# Designing an antibody Fv against NHP2-like protein 1

Target, NHP2-like protein 1 (residues written without a prefix): LPYPTTTTHTHAHRDVEQEVNPKAYPLADAQLSKTILDLVQQASNYKQLRKGANEATKTLNRGLAEFIVMAADAEPLEIILHLPLLCEDKNVPYVFVRSKQALGRACGVSRPVIATSVTIKEGSQLKPQIQSIQQAIERLLV

Starting Fv (heavy chain H: and light chain L:, each numbered sequentially): VH: EVQLVESGGGLVQPGGSLRLSCAASGFTIKDHRMSWVRQAPGKGLEWVATISLFYGITYYLDSVKGRFTISRDSSKNTLYLQMNSLRAEDTAVYYCAPVSVKGFEYWGQGTLVTVSS VL: DIQMTQSPSSLSASVGDRVTITCKASQNLNNLVAWYQQKPGKAPKTLIYLANKLHTGVPSRFSGSGSGTDFTLTISSLQPEDFATYFCLQALFFESTFGQGTKVEIK

Folding the sequences together gives this model.
């Protein structure tokens, strides 16, 4: 299989095991997800966050996106699958977290969010955090 | 100007191996998502493999998984397809091409692989 | 695996005819579809990308339409140089799929 499938995404033994779509790749593990969602919350606080698949697409096309976070449980996932391709075309790092509900909470909203864009802002403290997250993602892929 | 030159094709017996090369000029292979596409004589186009840009992940047509390996060498600006355990149905012209959300915009002339006893 | 079902597999037409070729996908592709023309012994040539955008240098008689699962290539007035084989391509993800092709022949 070209996609990694890992059972580490289902650590809660009391729940029915959910299989993540292998196209939602790379998928952050639980610890990395916490770090990513903290970044999203900080980006919101710094007004460096756009929410939604359409907004993410716009920021990528305009050269404003620095990091894209998507939810692996988007239904259907196909509505955001153009984002990894566009990120690659624009040389922007990207990652999936498991839960659109968790992503929504990190964005400061009470609804699910399936995609976000952390945007470029000169002088922002977020750049080193994005680089650290990117390095962590790269270690998972090796 | 973008140019893609495929090479390494030839006649090989079933079970044999070949390594195809794709030399690029006018762009840097490491900066693009790259694919191999093949076309059997008189048949349609068939995608074979892709290596993704940002994370370097490889994807394969089901019938070639475990037999073919896509790779690249940035120092030579060259894409490779290692083909092992070749079968008669692998006979085709093989093209390399960069790929984006616009699809395959540039194609080489291809290199012919013939697998026959 | 995303399946691309292209129809018809072949057709005969006269110069000046309107020609329509369709592709149906097994899942939603948004607009990530391209169309190609191929003449014997030649590499394919891009006609349409992103479902409906005309590639540079392609005559305006070619057009693309559709979104989601159903996509169409139209040649509004067939010219002698348009007799070729046509392919659709899905590019939704890193695994690409071509339709099986439509051969357009002179009547």
């Amino acid at each position: 299989l070209p996609y990694p499938t890992t059972t580490t995404h289902t650590h809660a033994h009391r729940d029915v095991e959910q299989e993540v779509n292998p196209k939602a790749y790379p998928l952050a593990d639980a610890q990395l997800s916490k770090t990513i969602l903290d970044l999203v919350q900080q980006a919101s606080n710094y007004k460096q966050l756009r929410k939604g698949a359409n907004e993410a697409t716009k920021t990528l096309n305009r050269g404003l996106a620095e990091f894209i976070v998507m939810a692996a449980d988007a239904e259907p996932l196909e509505i955001i699958l153009h984002l990894p391709l566009l990120c690659e075309d624009k040389n922007v790092p990207y990652v999936f977290v498991r839960s659109k509900q968790a992503l929504g909470r990190a964005c400061g909203v009470s609804r699910p969010v399936i995609a976000t864009s952390v945007t470029i802002k000169e002088g922002s403290q977020l750049k080193p955090q994005i680089q650290s997250i990117q390095q962590a993602i790269e270690r998972l892929l090796v | 100007e973008v140019q893609l030159v495929e090479s390494g094709g030839g006649l090989v017996q079933p079970g044999g191996s070949l390594r195809l090369s794709c030399a690029a000029s006018g762009f840097t292979i490491k900066d693009h998502r790259m694919s191999w596409v093949r076309q059997a004589p008189g048949k349609g186009l068939e995608w074979v493999a892709t290596i993704s840009l940002f994370y370097g992940i490889t994807y394969y047509l089901d019938s070639v998984k475990g037999r073919f390996t896509i790779s690249r060498d940035s120092s030579k600006n060259t894409l490779y397809l290692q083909m092992n355990s070749l079968r008669a149905e692998d006979t085709a012209v093989y093209y390399c091409a960069p790929v984006s959300v616009k699809g395959f915009e540039y194609w080489g002339q291809g290199t012919l692989v013939t697998v026959s006893s | 695996d995303i399946q691309m079902t292209q129809s018809p597999s072949s057709l005969s037409a006269s110069v000046g005819d309107r020609v329509t070729i369709t592709c149906k996908a097994s899942q939603n592709l948004n607009n990530l579809v391209a169309w190609y023309q191929q003449k014997p012994g030649k590499a394919p040539k891009t006609l349409i990308y992103l479902a409906n955008k005309l590639h540079t240098g392609v005559p305006s008689r070619f057009s693309g339409s559709g979104s989601g699962t159903d996509f169409t290539l139209t040649i509004s007035s067939l010219q002698p140089e348009d007799f070729a084989t046509y392919f659709c391509l899905q590019a939704l993800f890193f695994e690409s799929t071509f339709g099986q092709g439509t051969k357009v022949e002179i009547k």

Every structure and every effect on binding described here was computed, and none was measured.

## Round 1: L:Phe94Gly

L:Phe94Gly, in CDR-L3, was predicted to be strongly deleterious relative to the starting design, the first reference. The phenylalanine had rested against Pro84, Leu85 and Glu88 on a target helix. Glycine has no side chain to cover that surface and also loosens the backbone, which may explain why no reliable complex emerged.

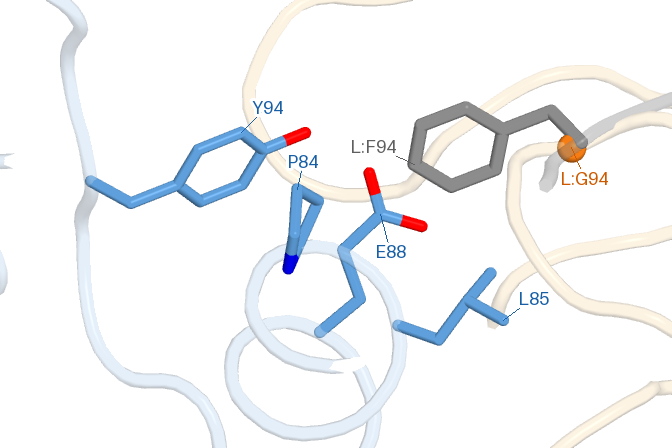
L:Phe94Gly near Pro84, Leu85 and Glu88, with the old side chain gray, the new residue orange and target residues blue. These views use one predicted model apiece and draw its polar contacts as dashes; the text goes by what most predictions agree on, which may be fewer bonds.

## Round 2: H:Arg33Tyr + L:Asn28Phe

H:Arg33Tyr + L:Asn28Phe was computed to be highly unfavorable. In CDR-H1, H:Arg33 had lain against Leu85 and formed salt bridges with Glu88 and Asp89, whereas L:Asn28 in CDR-L1 only grazed Glu78. The variant could not be placed with confidence. Losing the positive charge was the likelier cause, though neither edit was tested alone.

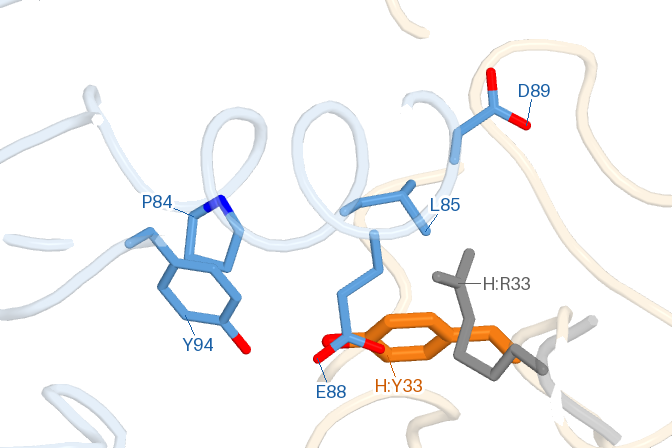
H:Arg33Tyr beside Leu85, Glu88 and Asp89.

## Round 3: H:Val101Arg + L:Phe93Val

Together, H:Val101Arg + L:Phe93Val were predicted to be very harmful. H:Val101 in CDR-H3 had touched Leu85 and Asp89, hydrogen-bonding to the latter through its backbone, while L:Phe93 in CDR-L3 met Lys23 and Leu81. Both edits altered nonpolar packing, and with the binding mode now uncertain, this round could not separate their effects.

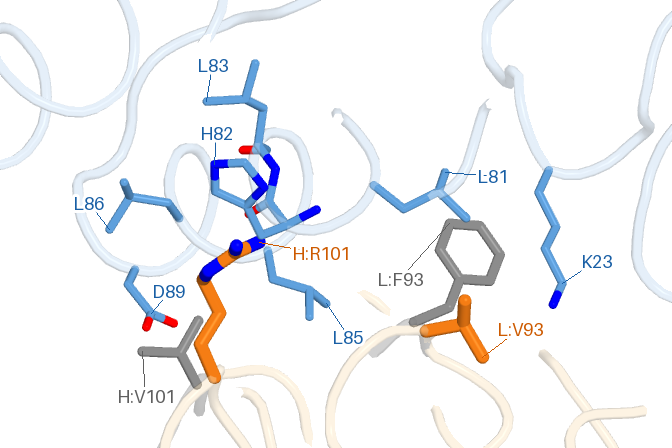
H:Val101Arg + L:Phe93Val laid onto the reference pose, with Lys23, Leu81, Leu85 and Asp89.

## Round 4: H:Tyr59Trp

H:Tyr59Trp, in CDR-H2, was predicted to be neutral. Neither aromatic residue made lasting contact with the target. Elsewhere, H:Arg33 lost its salt bridge to Asp89, and H:Phe54 lost its backbone hydrogen bond to Glu88 and its contact with Gln134, without an evident net cost. The reference was unchanged.

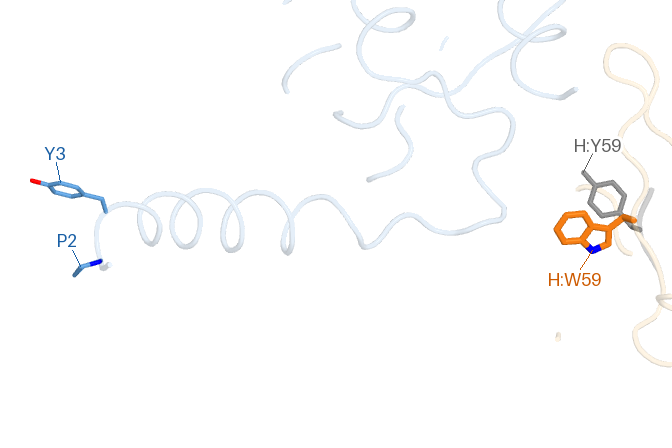
H:Tyr59Trp with the target's Pro2 and Tyr3.

## Round 5: H:Tyr55Ala

A large deleterious effect was predicted for H:Tyr55Ala. This CDR-H2 tyrosine had nestled among Pro26, Tyr94, Ile137 and Leu141, where a loop, a strand and a helix of the target meet, and had hydrogen-bonded to the Tyr94 backbone. Alanine offers neither the ring nor the hydroxyl, and the failure to find a dependable pose suggested that an anchor had been removed.

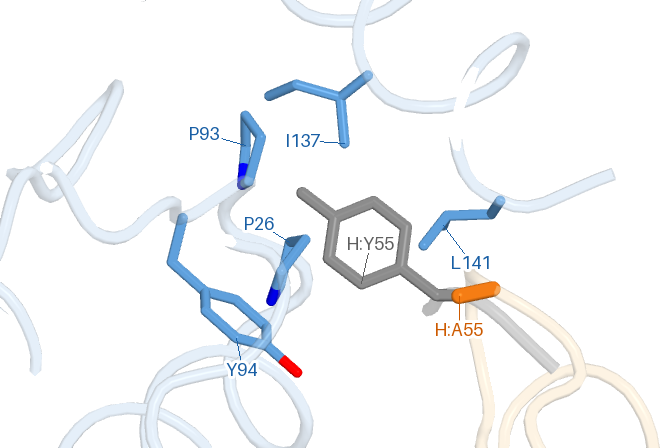
H:Tyr55Ala laid onto the reference pose among Pro26, Tyr94, Ile137 and Leu141.

## Round 6: H:Arg33Met

H:Arg33Met was computed to be unfavorable. Methionine kept the contact with Leu85 and leaned on Glu88, but could not form salt bridges. H:Ser52 gained packing against Glu88, while H:Phe54 lost Val92 and H:Val101 lost its hold on Asp89. A long, flexible side chain was apparently insufficient: as round 2 had suggested, this acidic patch seemed to need a positive partner.

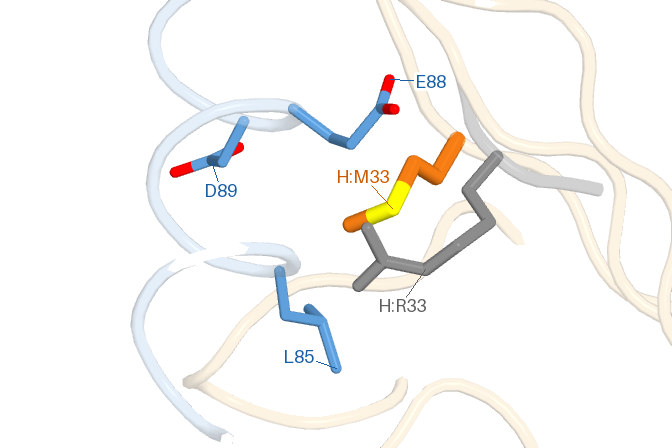
H:Arg33Met facing Leu85, Glu88 and Asp89.

## Round 7: H:Tyr55Leu + L:Leu32His

The pair H:Tyr55Leu + L:Leu32His was predicted to be severely harmful. Leucine kept H:55 hydrophobic but lacked the flat ring and hydroxyl that had engaged the site around Tyr94. In CDR-L1, histidine put a more polar group where L:Leu32 had met His82. No trustworthy arrangement was found. Round 5 made the lost tyrosine a plausible cause, but the histidine could have contributed.

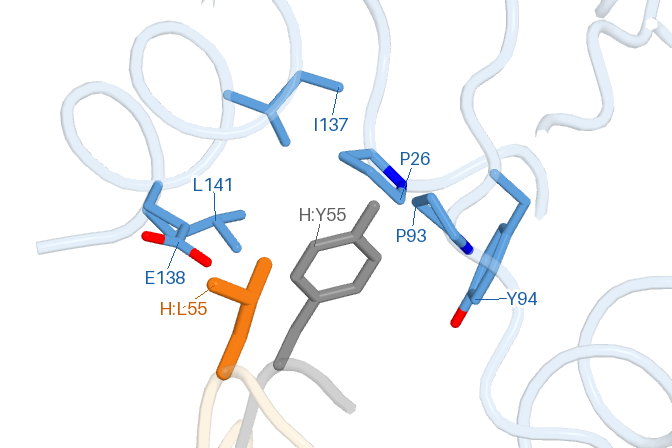
H:Tyr55Leu laid onto the reference pose near Pro26, Tyr94, Ile137 and Leu141.

## Round 8: H:Val101Ile + L:Phe93Val

H:Val101Ile + L:Phe93Val was predicted to be harmless, though no improvement, and was not kept. H:Ile101 preserved the packing and backbone hydrogen bond with Asp89, and touched Leu86 in place of Leu85. L:Val93 lost Leu81 and only brushed Lys23 and Leu85.

Because L:Phe93Val was tolerated here, the damage in round 3 probably came from H:Val101Arg. Despite the nearby Asp89, a long, charged side chain seemed ill suited to this leucine-lined spot.

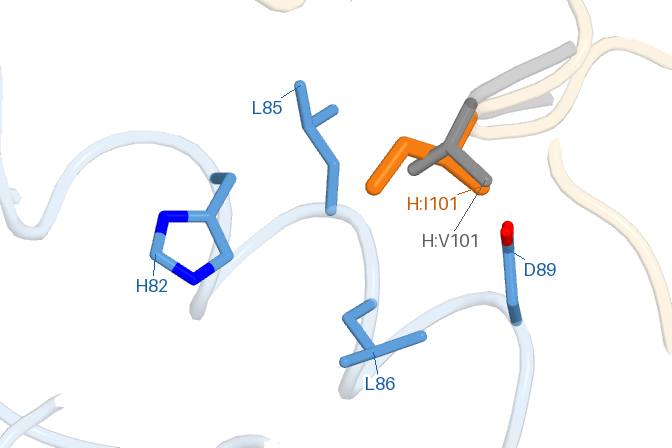
H:Val101Ile next to Leu85, Leu86 and Asp89.

## Round 9: H:Ser100Ala + L:Phe94His

The combination H:Ser100Ala + L:Phe94His was computed to be strongly unfavorable. H:Ser100 in CDR-H3 had made only glancing contact with Asp89, whereas L:Phe94 had covered Pro84, Leu85 and Glu88. The modelled complex became unreliable. Histidine's smaller, more polar ring may have matched that patch poorly, consistent with round 1, but the alanine's share remained unknown.

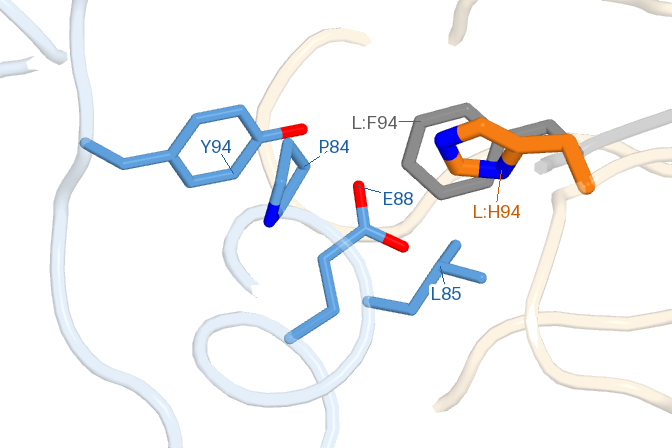
L:Phe94His with Pro84, Leu85 and Glu88.

## Round 10: H:Tyr55Lys + L:Glu95Thr

H:Tyr55Lys + L:Glu95Thr was predicted to be highly deleterious, and no convincing pose resulted. L:Glu95 in CDR-L3 had scarcely reached Pro2, so the lysine was the stronger suspect: it replaced a ring surrounded by largely nonpolar residues with a flexible, charged chain. Alanine, leucine and lysine at H:55 had now all accompanied large predicted losses.

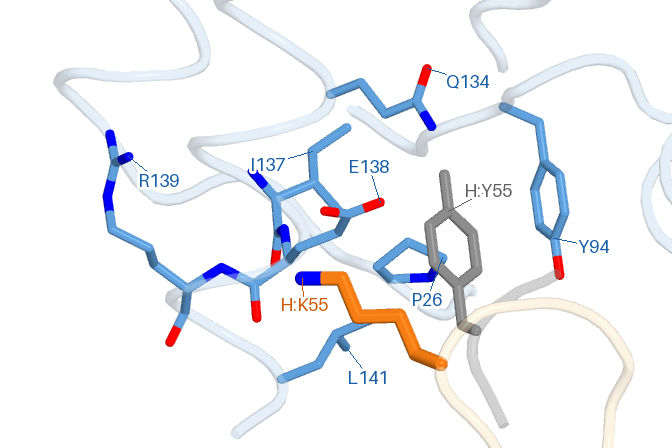
H:Tyr55Lys laid onto the reference pose beside Pro26, Tyr94, Ile137 and Leu141.

## Round 11: L:Leu92Tyr

L:Leu92Tyr, in CDR-L3, was predicted to be beneficial. Leucine had touched only Leu81. Tyrosine retained that contact, extended to Glu78 and His82, and hydrogen-bonded to the Glu78 backbone. A larger ring with a polar tip seemed to suit this mixed helical surface, and the variant became the reference.

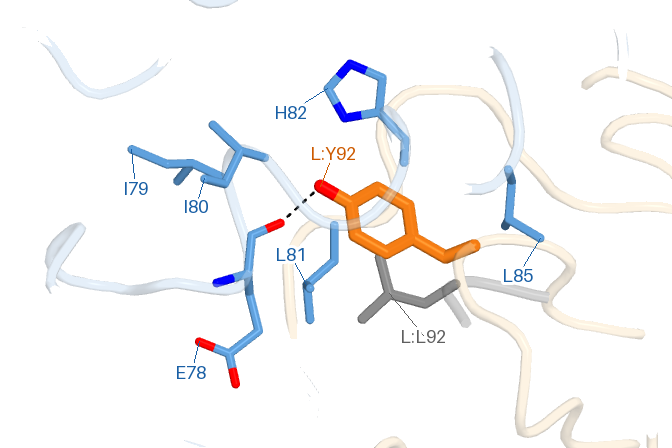
L:Leu92Tyr alongside Glu78, Leu81 and His82.

## Round 12: H:Ile57Lys

H:Ile57Lys, in CDR-H2, was computed to be favorable and joined L:Leu92Tyr in the reference. Both isoleucine and lysine lay against Tyr25 in a target loop, so the contacts did not explain the gain. Lysine can rest its hydrocarbon stem on a ring while its charge stays in water, but that remained a conjecture here.

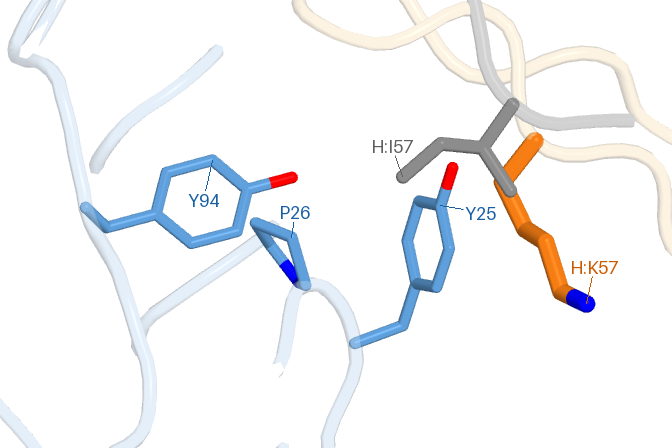
H:Ile57Lys near Tyr25 and Pro26.

## Round 13: H:Ser100Thr

H:Ser100Thr was predicted to be harmful and was dropped. Threonine pressed against Asp89, which serine had only skimmed, so closer contact did not bring a better result. The added methyl group may have crowded the carboxylate or constrained CDR-H3, though the contacts established neither.

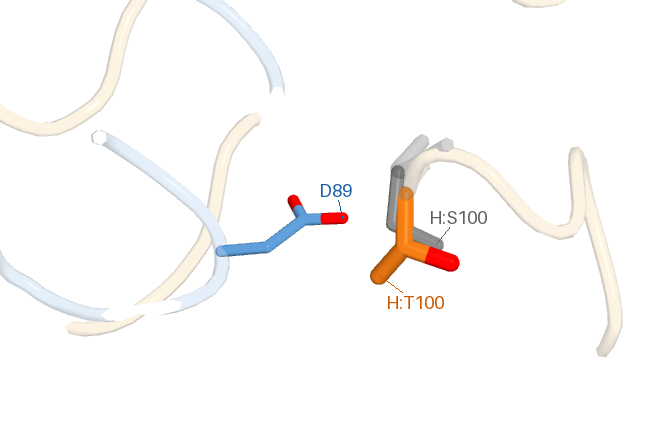
H:Ser100Thr beside Asp89.

## Round 14: L:Tyr92Ile

L:Tyr92Ile was computed to be unfavorable, so the tyrosine stayed. In the current reference it packed against Leu81 and His82 and hydrogen-bonded to both His82 and the Glu78 backbone. Isoleucine kept only the packing on His82. Like leucine before it, this aliphatic residue apparently lacked the reach and polar group that the site favored.

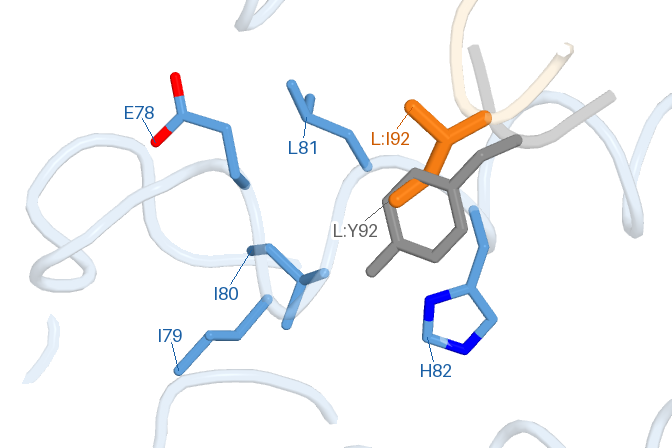
L:Tyr92Ile with Glu78, Leu81 and His82.

## Round 15: H:Val99Tyr + L:Leu32Tyr

H:Val99Tyr + L:Leu32Tyr was predicted to be helpful, and both edits were kept. In CDR-H3, H:Tyr99 reached Leu85, whereas valine had made no persistent target contact. L:Tyr32 lay against His82 as leucine had, and H:Val101 additionally met Leu86. Fuller coverage of the helix plausibly accounted for the gain, but neither tyrosine could be credited alone.

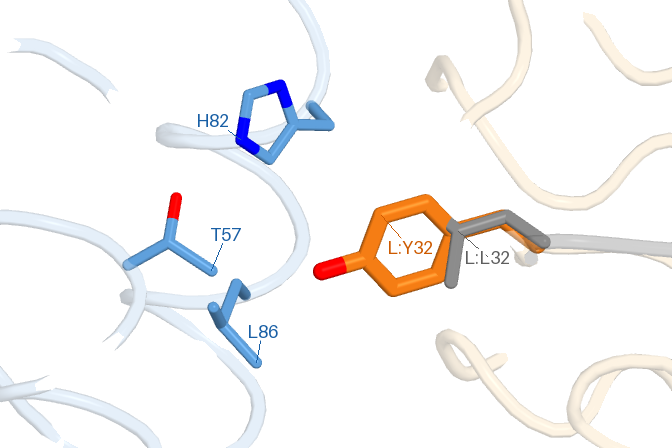
L:Leu32Tyr near Thr57, His82 and Leu86.

## The final design

The best design came from round 15 and carried H:Ile57Lys + H:Val99Tyr + L:Leu32Tyr + L:Leu92Tyr. It was predicted to bind far better than the starting Fv, with a confidently modelled interface.

Final sequence: VH: EVQLVESGGGLVQPGGSLRLSCAASGFTIKDHRMSWVRQAPGKGLEWVATISLFYGKTYYLDSVKGRFTISRDSSKNTLYLQMNSLRAEDTAVYYCAPYSVKGFEYWGQGTLVTVSS VL: DIQMTQSPSSLSASVGDRVTITCKASQNLNNYVAWYQQKPGKAPKTLIYLANKLHTGVPSRFSGSGSGTDFTLTISSLQPEDFATYFCLQAYFFESTFGQGTKVEIK

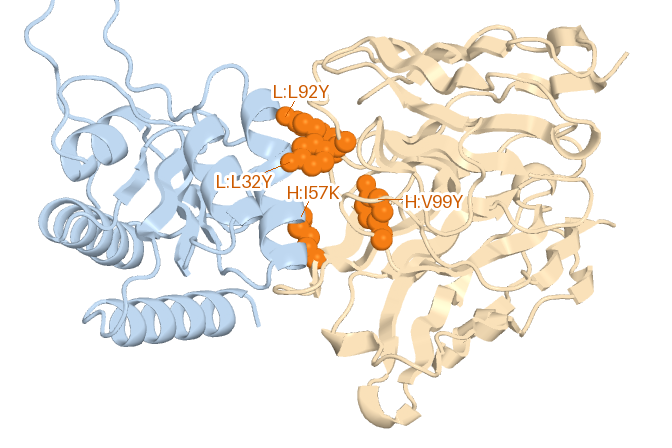
The final complex, with the target pale blue, the binder pale orange and the side chains that differ from the start as orange spheres.

## What the predictions favored for this target

The interface centered on the helical stretch from Glu78 to Asp89. Its acidic end favored arginine at H:33, opposite Glu88 and Asp89, and a compact hydrophobic residue, valine or isoleucine, at H:101. Pro84 and Leu85 favored phenylalanine at L:94. Toward Glu78 and His82, tyrosine at L:92 supplied both packing and hydrogen bonds, and tyrosines at H:99 and L:32 helped as a pair.

The neighboring hydrophobic site around Tyr94 favored tyrosine at H:55, and Tyr25 preferred lysine to isoleucine at H:57. H:Leu53 and H:Phe54 made backbone hydrogen bonds to Glu88 in the final model but were never varied.

The predictions argued against removing the charge at H:33, replacing the rings at H:55 or L:94, and placing arginine at H:101, threonine at H:100 or an aliphatic residue at L:92. H:59 and L:93 appeared more forgiving, although few substitutions were explored there.